Interviewer: How does a nanobody grip a surface where arginines, a lysine and glutamates surround a few greasy side chains? That is the problem posed by this site on YtcD, a putative HTH-type transcriptional regulator from Bacillaceae.

The target sequence is: MFHVKPTNFPVNRALDVIGGKWRPQVYCALENGPKRFSELEREIPEINRKVLTDQLRDLEQLGMVKRTEYPGKTLHVEYELTEAAMTLQPTMKSLCKWGTESCSDEQ

The starting nanobody is: QVQLQESGGGLVQAGGSLRLSCAASGSIYSIEVMGWYRQAPGKQRELLASIYDDGDTRYADSVKDRFTISRDNAKNTVYLQINSLKPEDTAVYYCNSVIITRERPLEEYWGQGTQVTVSS

The predicted pose of the binder on its target:
Amino acid sequence: MFHVKPTNFPVNRALDVIGGKWRPQVYCALENGPKRFSELEREIPEINRKVLTDQLRDLEQLGMVKRTEYPGKTLHVEYELTEAAMTLQPTMKSLCKWGTESCSDEQ
Amino acid sequence: QVQLQESGGGLVQAGGSLRLSCAASGSIYSIEVMGWYRQAPGKQRELLASIYDDGDTRYADSVKDRFTISRDNAKNTVYLQINSLKPEDTAVYYCNSVIITRERPLEEYWGQGTQVTVSS
């Protein structure tokens, strides 16, 4: 269950969770399993440290991302999609397909 | 609360070297990344080097042949060795880190900066 601001439009509720420039990219980077902060920063083009920090904190508060401490390694922290967040995967694939097929660069 | 303290800056002749240090102190639970930026007068702050919790390092193309980042995990201290210094390396050098504390989730922290001045 994701807690969003009230709205009458279900699509806008979803976009309040996953919309914007960076959240879809963080989501995509985590689709294949848990990642360290370093891996996410390297994988997401042009993201900076402050932005990634803010996005991970926001996504954790929304219940989309969880931090996982791994046994056997001191101070080893990874981030992963929650089970609830994984239910969005088919929707994200459809959005990616539409963006690829229906949009073109202005330049 | 977390504090980042830089040291090692100063005046150096072109071609010389300096070793900058940044010590993190406070109620630190986990340090995800530490690194160095610089800002010359009238220019944007520039990321120079990063070292991550897994030991991986990254460098800006402009400095990768001359700068080396390293870390002493026991002291929560990161070092930047800066070699073959040029007058255009003159700037304030800032330590930066992303840290988890017991009181706060993931947050970005900055040091106060240390001046590096390279004379010809």

Designer: The structures and binding effects here all come from a prediction model, not from laboratory measurement. Numbering runs sequentially along each chain, without an antibody scheme. Each step is compared with the incumbent, the best design so far. Substitutions are always in the binder, and the partners they touch belong to the target.

Interviewer: The first step is Ser50→Trp + Asp53→Trp + Arg58→His. What do those CDR2 residues do?

Designer: Ser50 hydrogen-bonds to the target's Arg49, Asp53 forms a salt bridge with Arg36, and Arg58 lies against Arg42. The combination is expected to hurt, and the model cannot place the variant reliably. Trading small polar partners of arginines for bulky rings may be the cost.

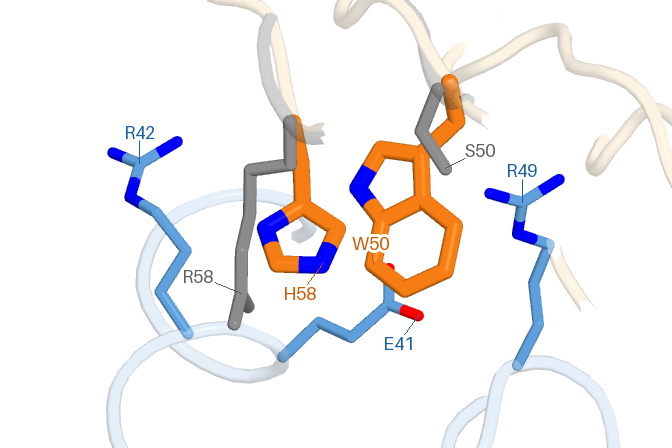
Ser50→Trp and Arg58→His (old side chains gray, new orange) overlaid on the earlier pose, near target Glu41, Arg42 and Arg49 (blue). Each close-up shows one of several predicted models, with close polar atoms joined by dashes; the text follows the consensus of the predictions, so the two can differ.

Interviewer: What about Tyr29→Trp + Tyr52→Ser + Glu108→Gln?

Designer: Tyr29, in CDR1, hydrogen-bonds to Glu69. Tyr52, in CDR2, rests on Ser38 and Glu41 and hydrogen-bonds to the latter. Glu108, in CDR3, meets Lys50. This variant comes out behind in the prediction, with its placement uncertain. It gives up both phenol groups and a charge suited to lysine, any of which could matter.

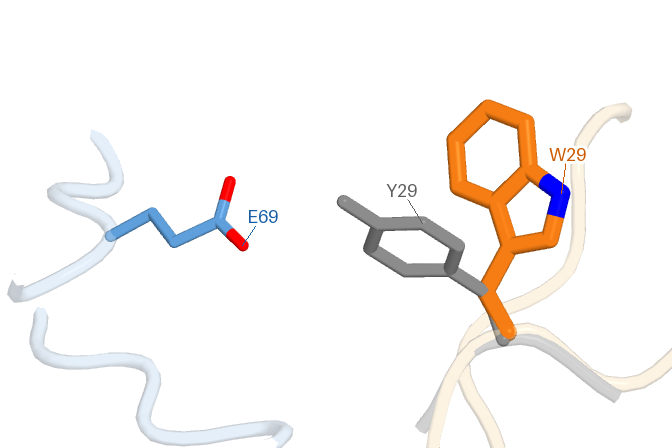
Tyr29→Trp overlaid on the earlier pose, beside target Glu69.

Interviewer: And Tyr29→Arg + Asp53→Leu + Leu106→Phe?

Designer: Besides the partners of Glu69 and Arg36, this alters Leu106 in CDR3, which nestles against Phe37, Thr53 and Leu56 while its backbone bonds to Arg57. The set is computed to be unfavorable and yields no dependable pose. Arginine could in principle pair with Glu69, but leucine cannot replace a salt bridge.

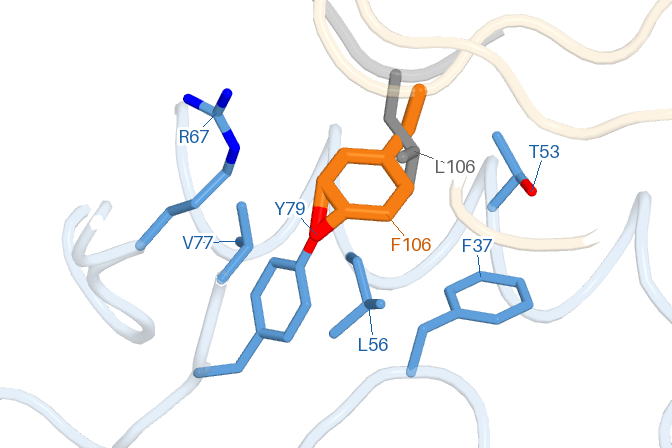
Leu106→Phe among target Phe37, Thr53, Leu56, Arg67, Val77 and Tyr79.

Interviewer: How does Tyr29→Phe + Ser50→Ala + Leu106→Gln fare?

Designer: The original residues bond to Glu69 and Arg49 and cover the Phe37 patch. Replacing them is predicted to be damaging, and the docking is unclear. Removing hydroxyls and putting an amide on a greasy surface are both plausible causes.

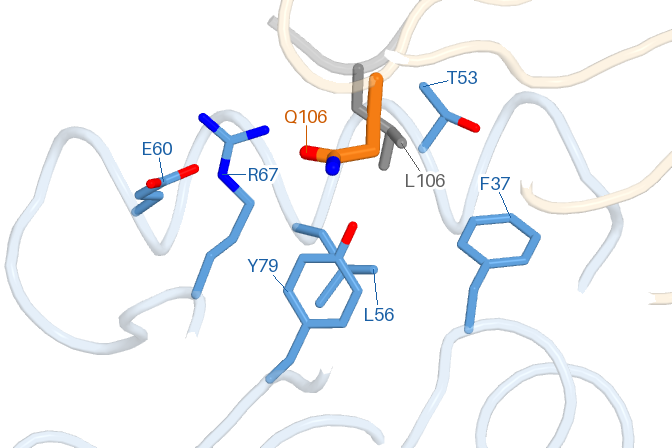
Leu106→Gln overlaid on the earlier pose, near target Phe37, Thr53, Leu56 and Tyr79.

Interviewer: Next comes Tyr52→Trp + Asn96→Thr + Glu108→Ile.

Designer: Tyr52 bonds to Glu41, Asn96 in CDR3 bonds to Arg49, and Glu108 touches Lys50. The prediction puts this variant behind, without a trustworthy arrangement. Each substitution alters a polar partner of a charged residue, so the blame cannot be assigned.

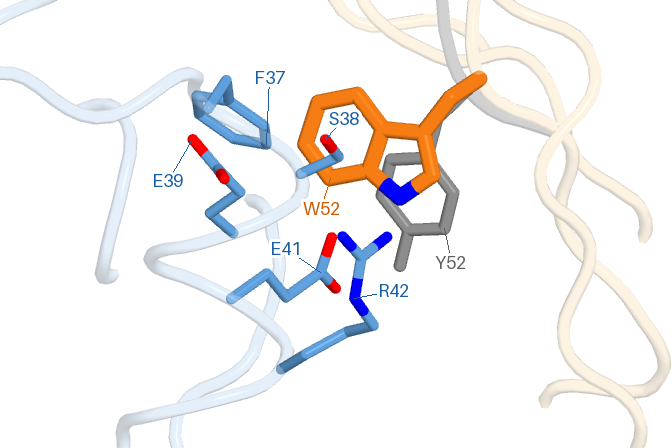
Tyr52→Trp overlaid on the earlier pose, near target Phe37, Ser38, Glu41 and Arg42.

Interviewer: What of Tyr29→Phe + Tyr52→Phe + Leu106→Asn?

Designer: The tyrosines donate hydrogen bonds to Glu69 and Glu41, and the leucine supplies nonpolar contact. This is expected to hurt, and no clear complex emerges. Keeping the rings may not suffice, though the asparagine could equally be responsible.

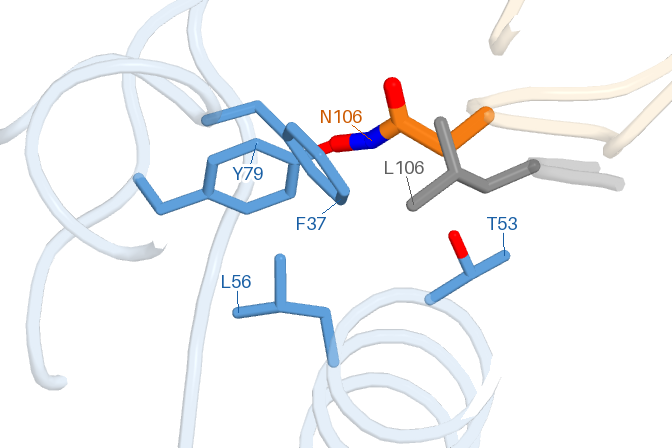
Leu106→Asn beside target Phe37, Thr53, Leu56 and Tyr79.

Interviewer: What does Ser30→Tyr do by itself?

Designer: Ser30, in CDR1, only grazes the target's Leu75 and Val77. The substitution is computed to be unfavorable. A ring might seem suited to those nonpolar neighbors, but the pose is too uncertain for contacts to explain the result.

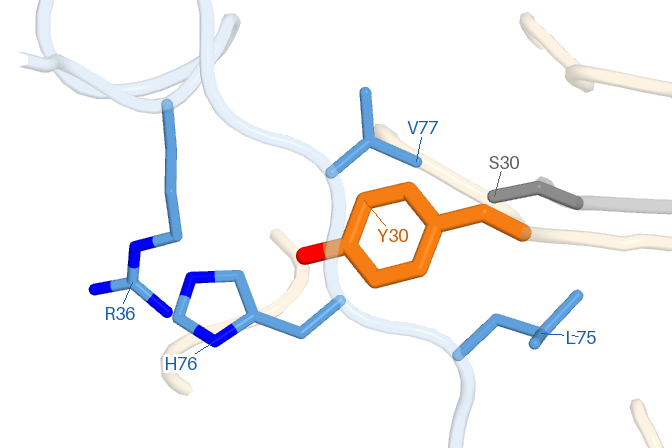
Ser30→Tyr near target Arg36, Leu75, His76 and Val77.

Interviewer: And Tyr52→Asn alone?

Designer: Tyr52 leans on Ser38 and bonds to Glu41. Asparagine comes out behind in the prediction, with no settled binding mode. It can form hydrogen bonds, but probably lacks the reach and broad face of tyrosine.

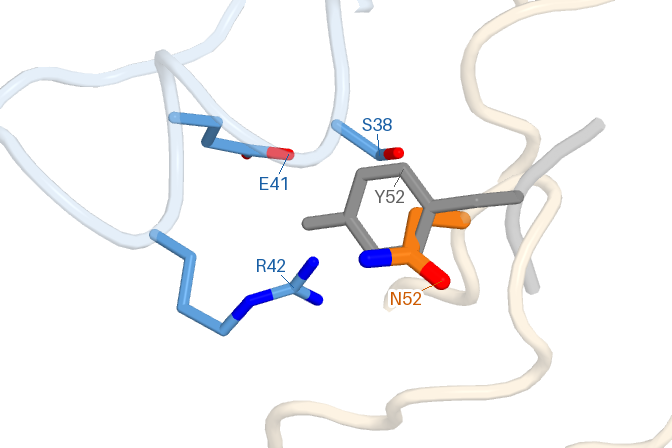
Tyr52→Asn near target Ser38, Glu41 and Arg42.

Interviewer: What happens with Leu106→Tyr?

Designer: Leucine sits against Phe37, Thr53 and Leu56. Tyrosine there is predicted to be damaging, and the model is unsure where the binder goes. A larger, flat side chain with a polar tip may fit this patch poorly.

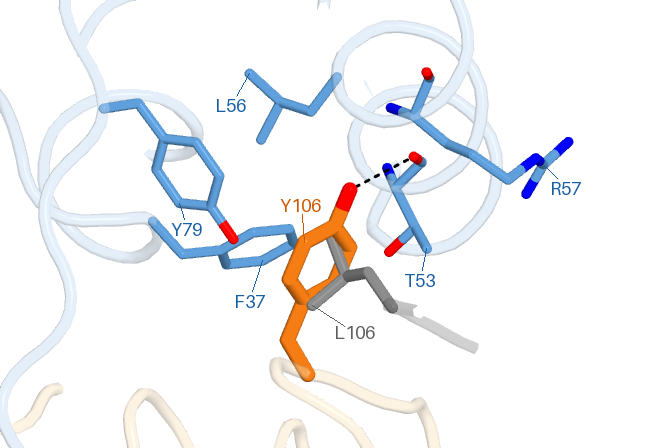
Leu106→Tyr among target Phe37, Thr53, Leu56, Arg57 and Tyr79.

Interviewer: And Leu106→Gly?

Designer: This removes the side chain covering that same patch. It is expected to hurt too, again without a reliable pose. Since both larger and smaller replacements fall behind, I infer that leucine's size and nonpolar shape suit the spot.

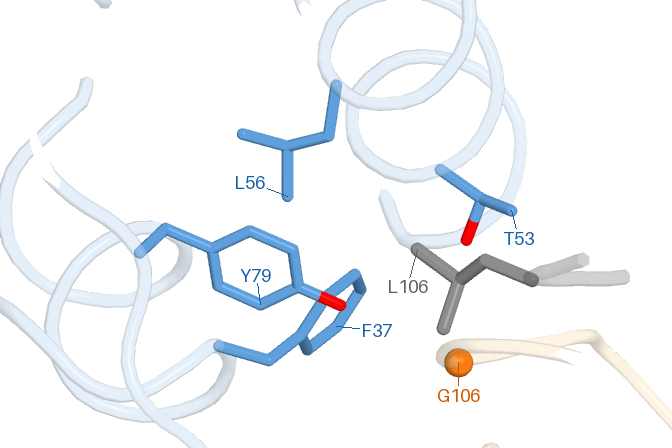
Leu106→Gly beside target Phe37, Thr53, Leu56 and Tyr79.

Interviewer: Now consider Tyr29→Asp + Asp54→Tyr + Val98→Trp.

Designer: Tyr29 bonds to Glu69, Asp54 in CDR2 bonds to Ser38, and Val98 in CDR3 touches Phe37 and Arg49. The trio is computed to be unfavorable, leaving the orientation in doubt. Aspartate could repel Glu69, and either new ring could crowd the interface.

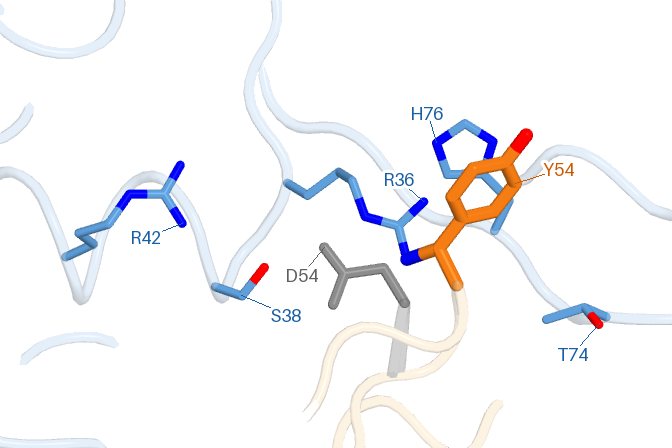
Asp54→Tyr near target Arg36, Ser38, Arg42, Thr74 and His76.

Interviewer: What about Gly35→Arg?

Designer: The binder's Gly35, in CDR1, makes only glancing contact with Arg49. Arginine comes out behind in the prediction and cannot be docked with confidence. It probably brings both bulk and like charge too close to Arg49.

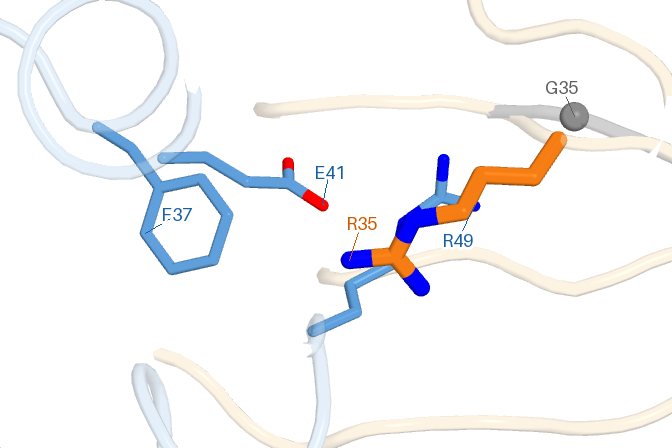
Gly35→Arg overlaid on the earlier pose, near target Phe37, Glu41 and Arg49.

Interviewer: And Tyr29→Glu + Glu107→Asp + Glu108→Arg?

Designer: Tyr29 bonds to Glu69, Glu107 in CDR3 brushes Thr53 and Arg57, and Glu108 meets Lys50. The change is predicted to be damaging, with the geometry unresolved. Like charges would face each other at Glu69 and Lys50, a possible reason. The starting design remains the incumbent.

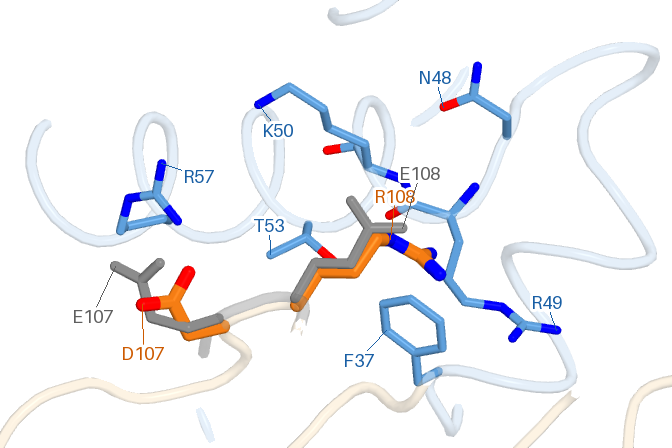
Glu107→Asp and Glu108→Arg overlaid on the earlier pose, near target Arg49, Lys50, Thr53 and Arg57.

Interviewer: How about Ser30→Tyr + Arg58→Asp + Glu103→Gly?

Designer: Ser30 grazes Leu75 and Val77, Arg58 lies against Arg42, and Glu103 in CDR3 has no lasting partner. This comes out far ahead in the prediction and becomes the incumbent, carrying all three substitutions forward.

Tyr30 now spreads over Leu75, His76 and Val77, Asp58 forms a salt bridge with Arg42, and Gly103 still has no lasting partner. Elsewhere, the binder's Glu32 gains packing and a hydrogen bond with Tyr79, Asp54 pairs with Arg36, and Leu106 loses its backbone bond to Arg57. Turning repulsion at Arg42 into attraction is a plausible explanation, but neither Asp58 nor Gly103 is tested alone. Tyr30 by itself is expected to hurt, so any benefit from it seems to depend on its companions.

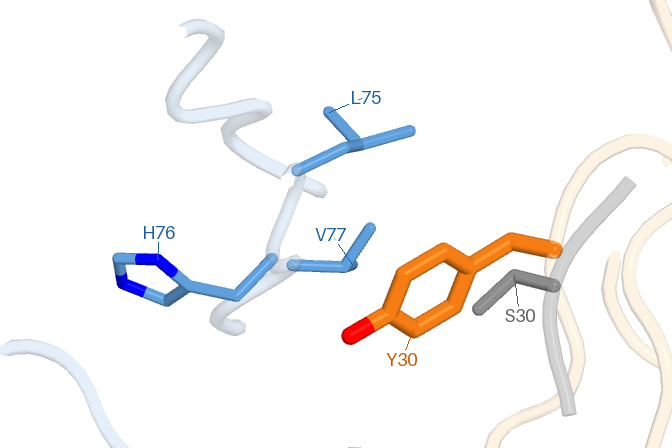
Ser30→Tyr beside target Leu75, His76 and Val77.

Interviewer: On that incumbent, what does Tyr52→His do?

Designer: Here Tyr52 rests against Ser38 and Arg42 and hydrogen-bonds to Glu41 and Arg49. Histidine is computed to be strongly unfavorable, so tyrosine stays. His52 keeps only the contact with Ser38. Elsewhere, Val33 loses Phe37, Asp54 loses its salt bridge to Arg36, and Leu106 no longer rests on Arg57. Like asparagine, histidine is probably too short to put a polar group where the tyrosine hydroxyl sits.

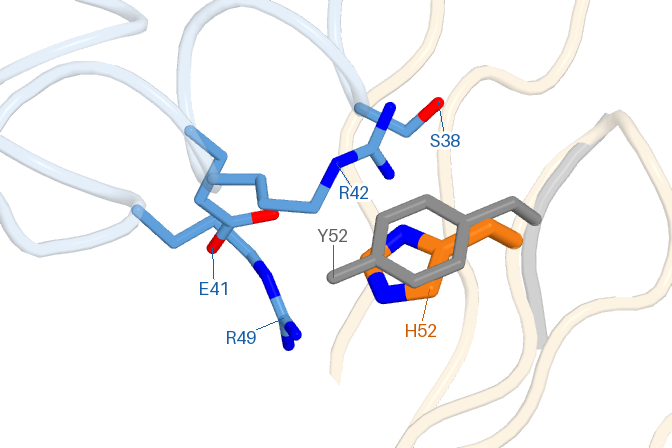
Tyr52→His near target Ser38, Glu41, Arg42 and Arg49.

Interviewer: And Pro105→His?

Designer: Pro105, in CDR3, lies against the target's Arg57. The substitution is predicted to be advantageous and joins the incumbent, although His105 has no persistent target contact. The binder's Arg104 gains a salt bridge with Glu69, and Leu106 regains its backbone bond to Arg57. Meanwhile Leu106 loses packing against Phe37 and Arg57, and Asp54 loses its salt bridge to Arg36. The effect seems indirect: removing proline's constraint may let the loop settle differently.

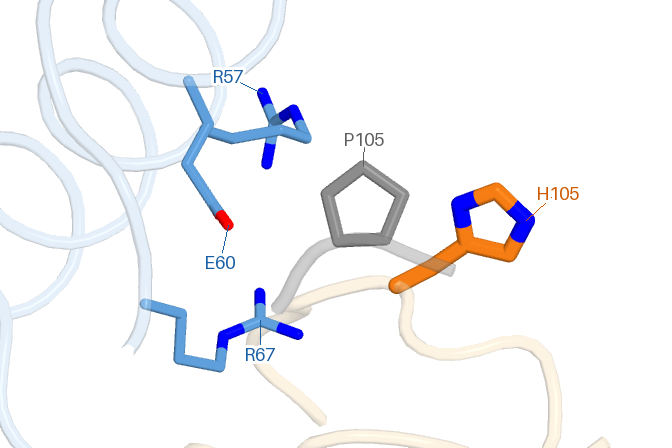
Pro105→His near target Arg57, Glu60 and Arg67.

Interviewer: Which design is best overall?

Designer: The one carrying Ser30→Tyr + Arg58→Asp + Glu103→Gly + Pro105→His. It comes out far ahead of the start in the prediction, though its modelled interface is only moderately confident.

Its sequence is: QVQLQESGGGLVQAGGSLRLSCAASGSIYYIEVMGWYRQAPGKQRELLASIYDDGDTDYADSVKDRFTISRDNAKNTVYLQINSLKPEDTAVYYCNSVIITRGRHLEEYWGQGTQVTVSS

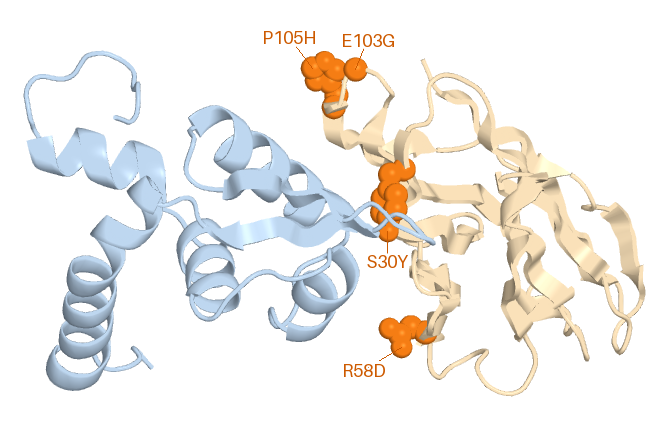
The whole final complex, target pale blue and binder pale orange, with side chains that differ from the start as orange spheres.

Interviewer: So what does this target want from a binder?

Designer: The predictions favor acids facing its basic residues: the binder's Asp53 at Arg36, Asp56 and Asp58 at Arg42, Glu107 at Arg57, and Glu108 by Lys50. The target's Glu69 takes hydrogen-bond donors, Tyr29 and Arg104. Tyr52 has the most direct support, reaching both Glu41 and Arg49, while Ser50 also bonds to Arg49 and Glu32 to Tyr79.

Between those polar contacts, they favor moderate aliphatic side chains: Val33 and Val98 on the target's Phe37, Ile100 by Arg67 and Val77, and Leu106 on Thr53 and Leu56. Tyr30 covers the stretch from Leu75 to Val77, but is favored only in combination, and position 105 appears to do better with histidine than proline.

They argue against shortening Tyr52, swapping Leu106 for tyrosine or glycine, and putting arginine at position 35. More tentatively, because that evidence comes from grouped substitutions, they discourage like charges across the interface and bulky rings in place of small polar partners.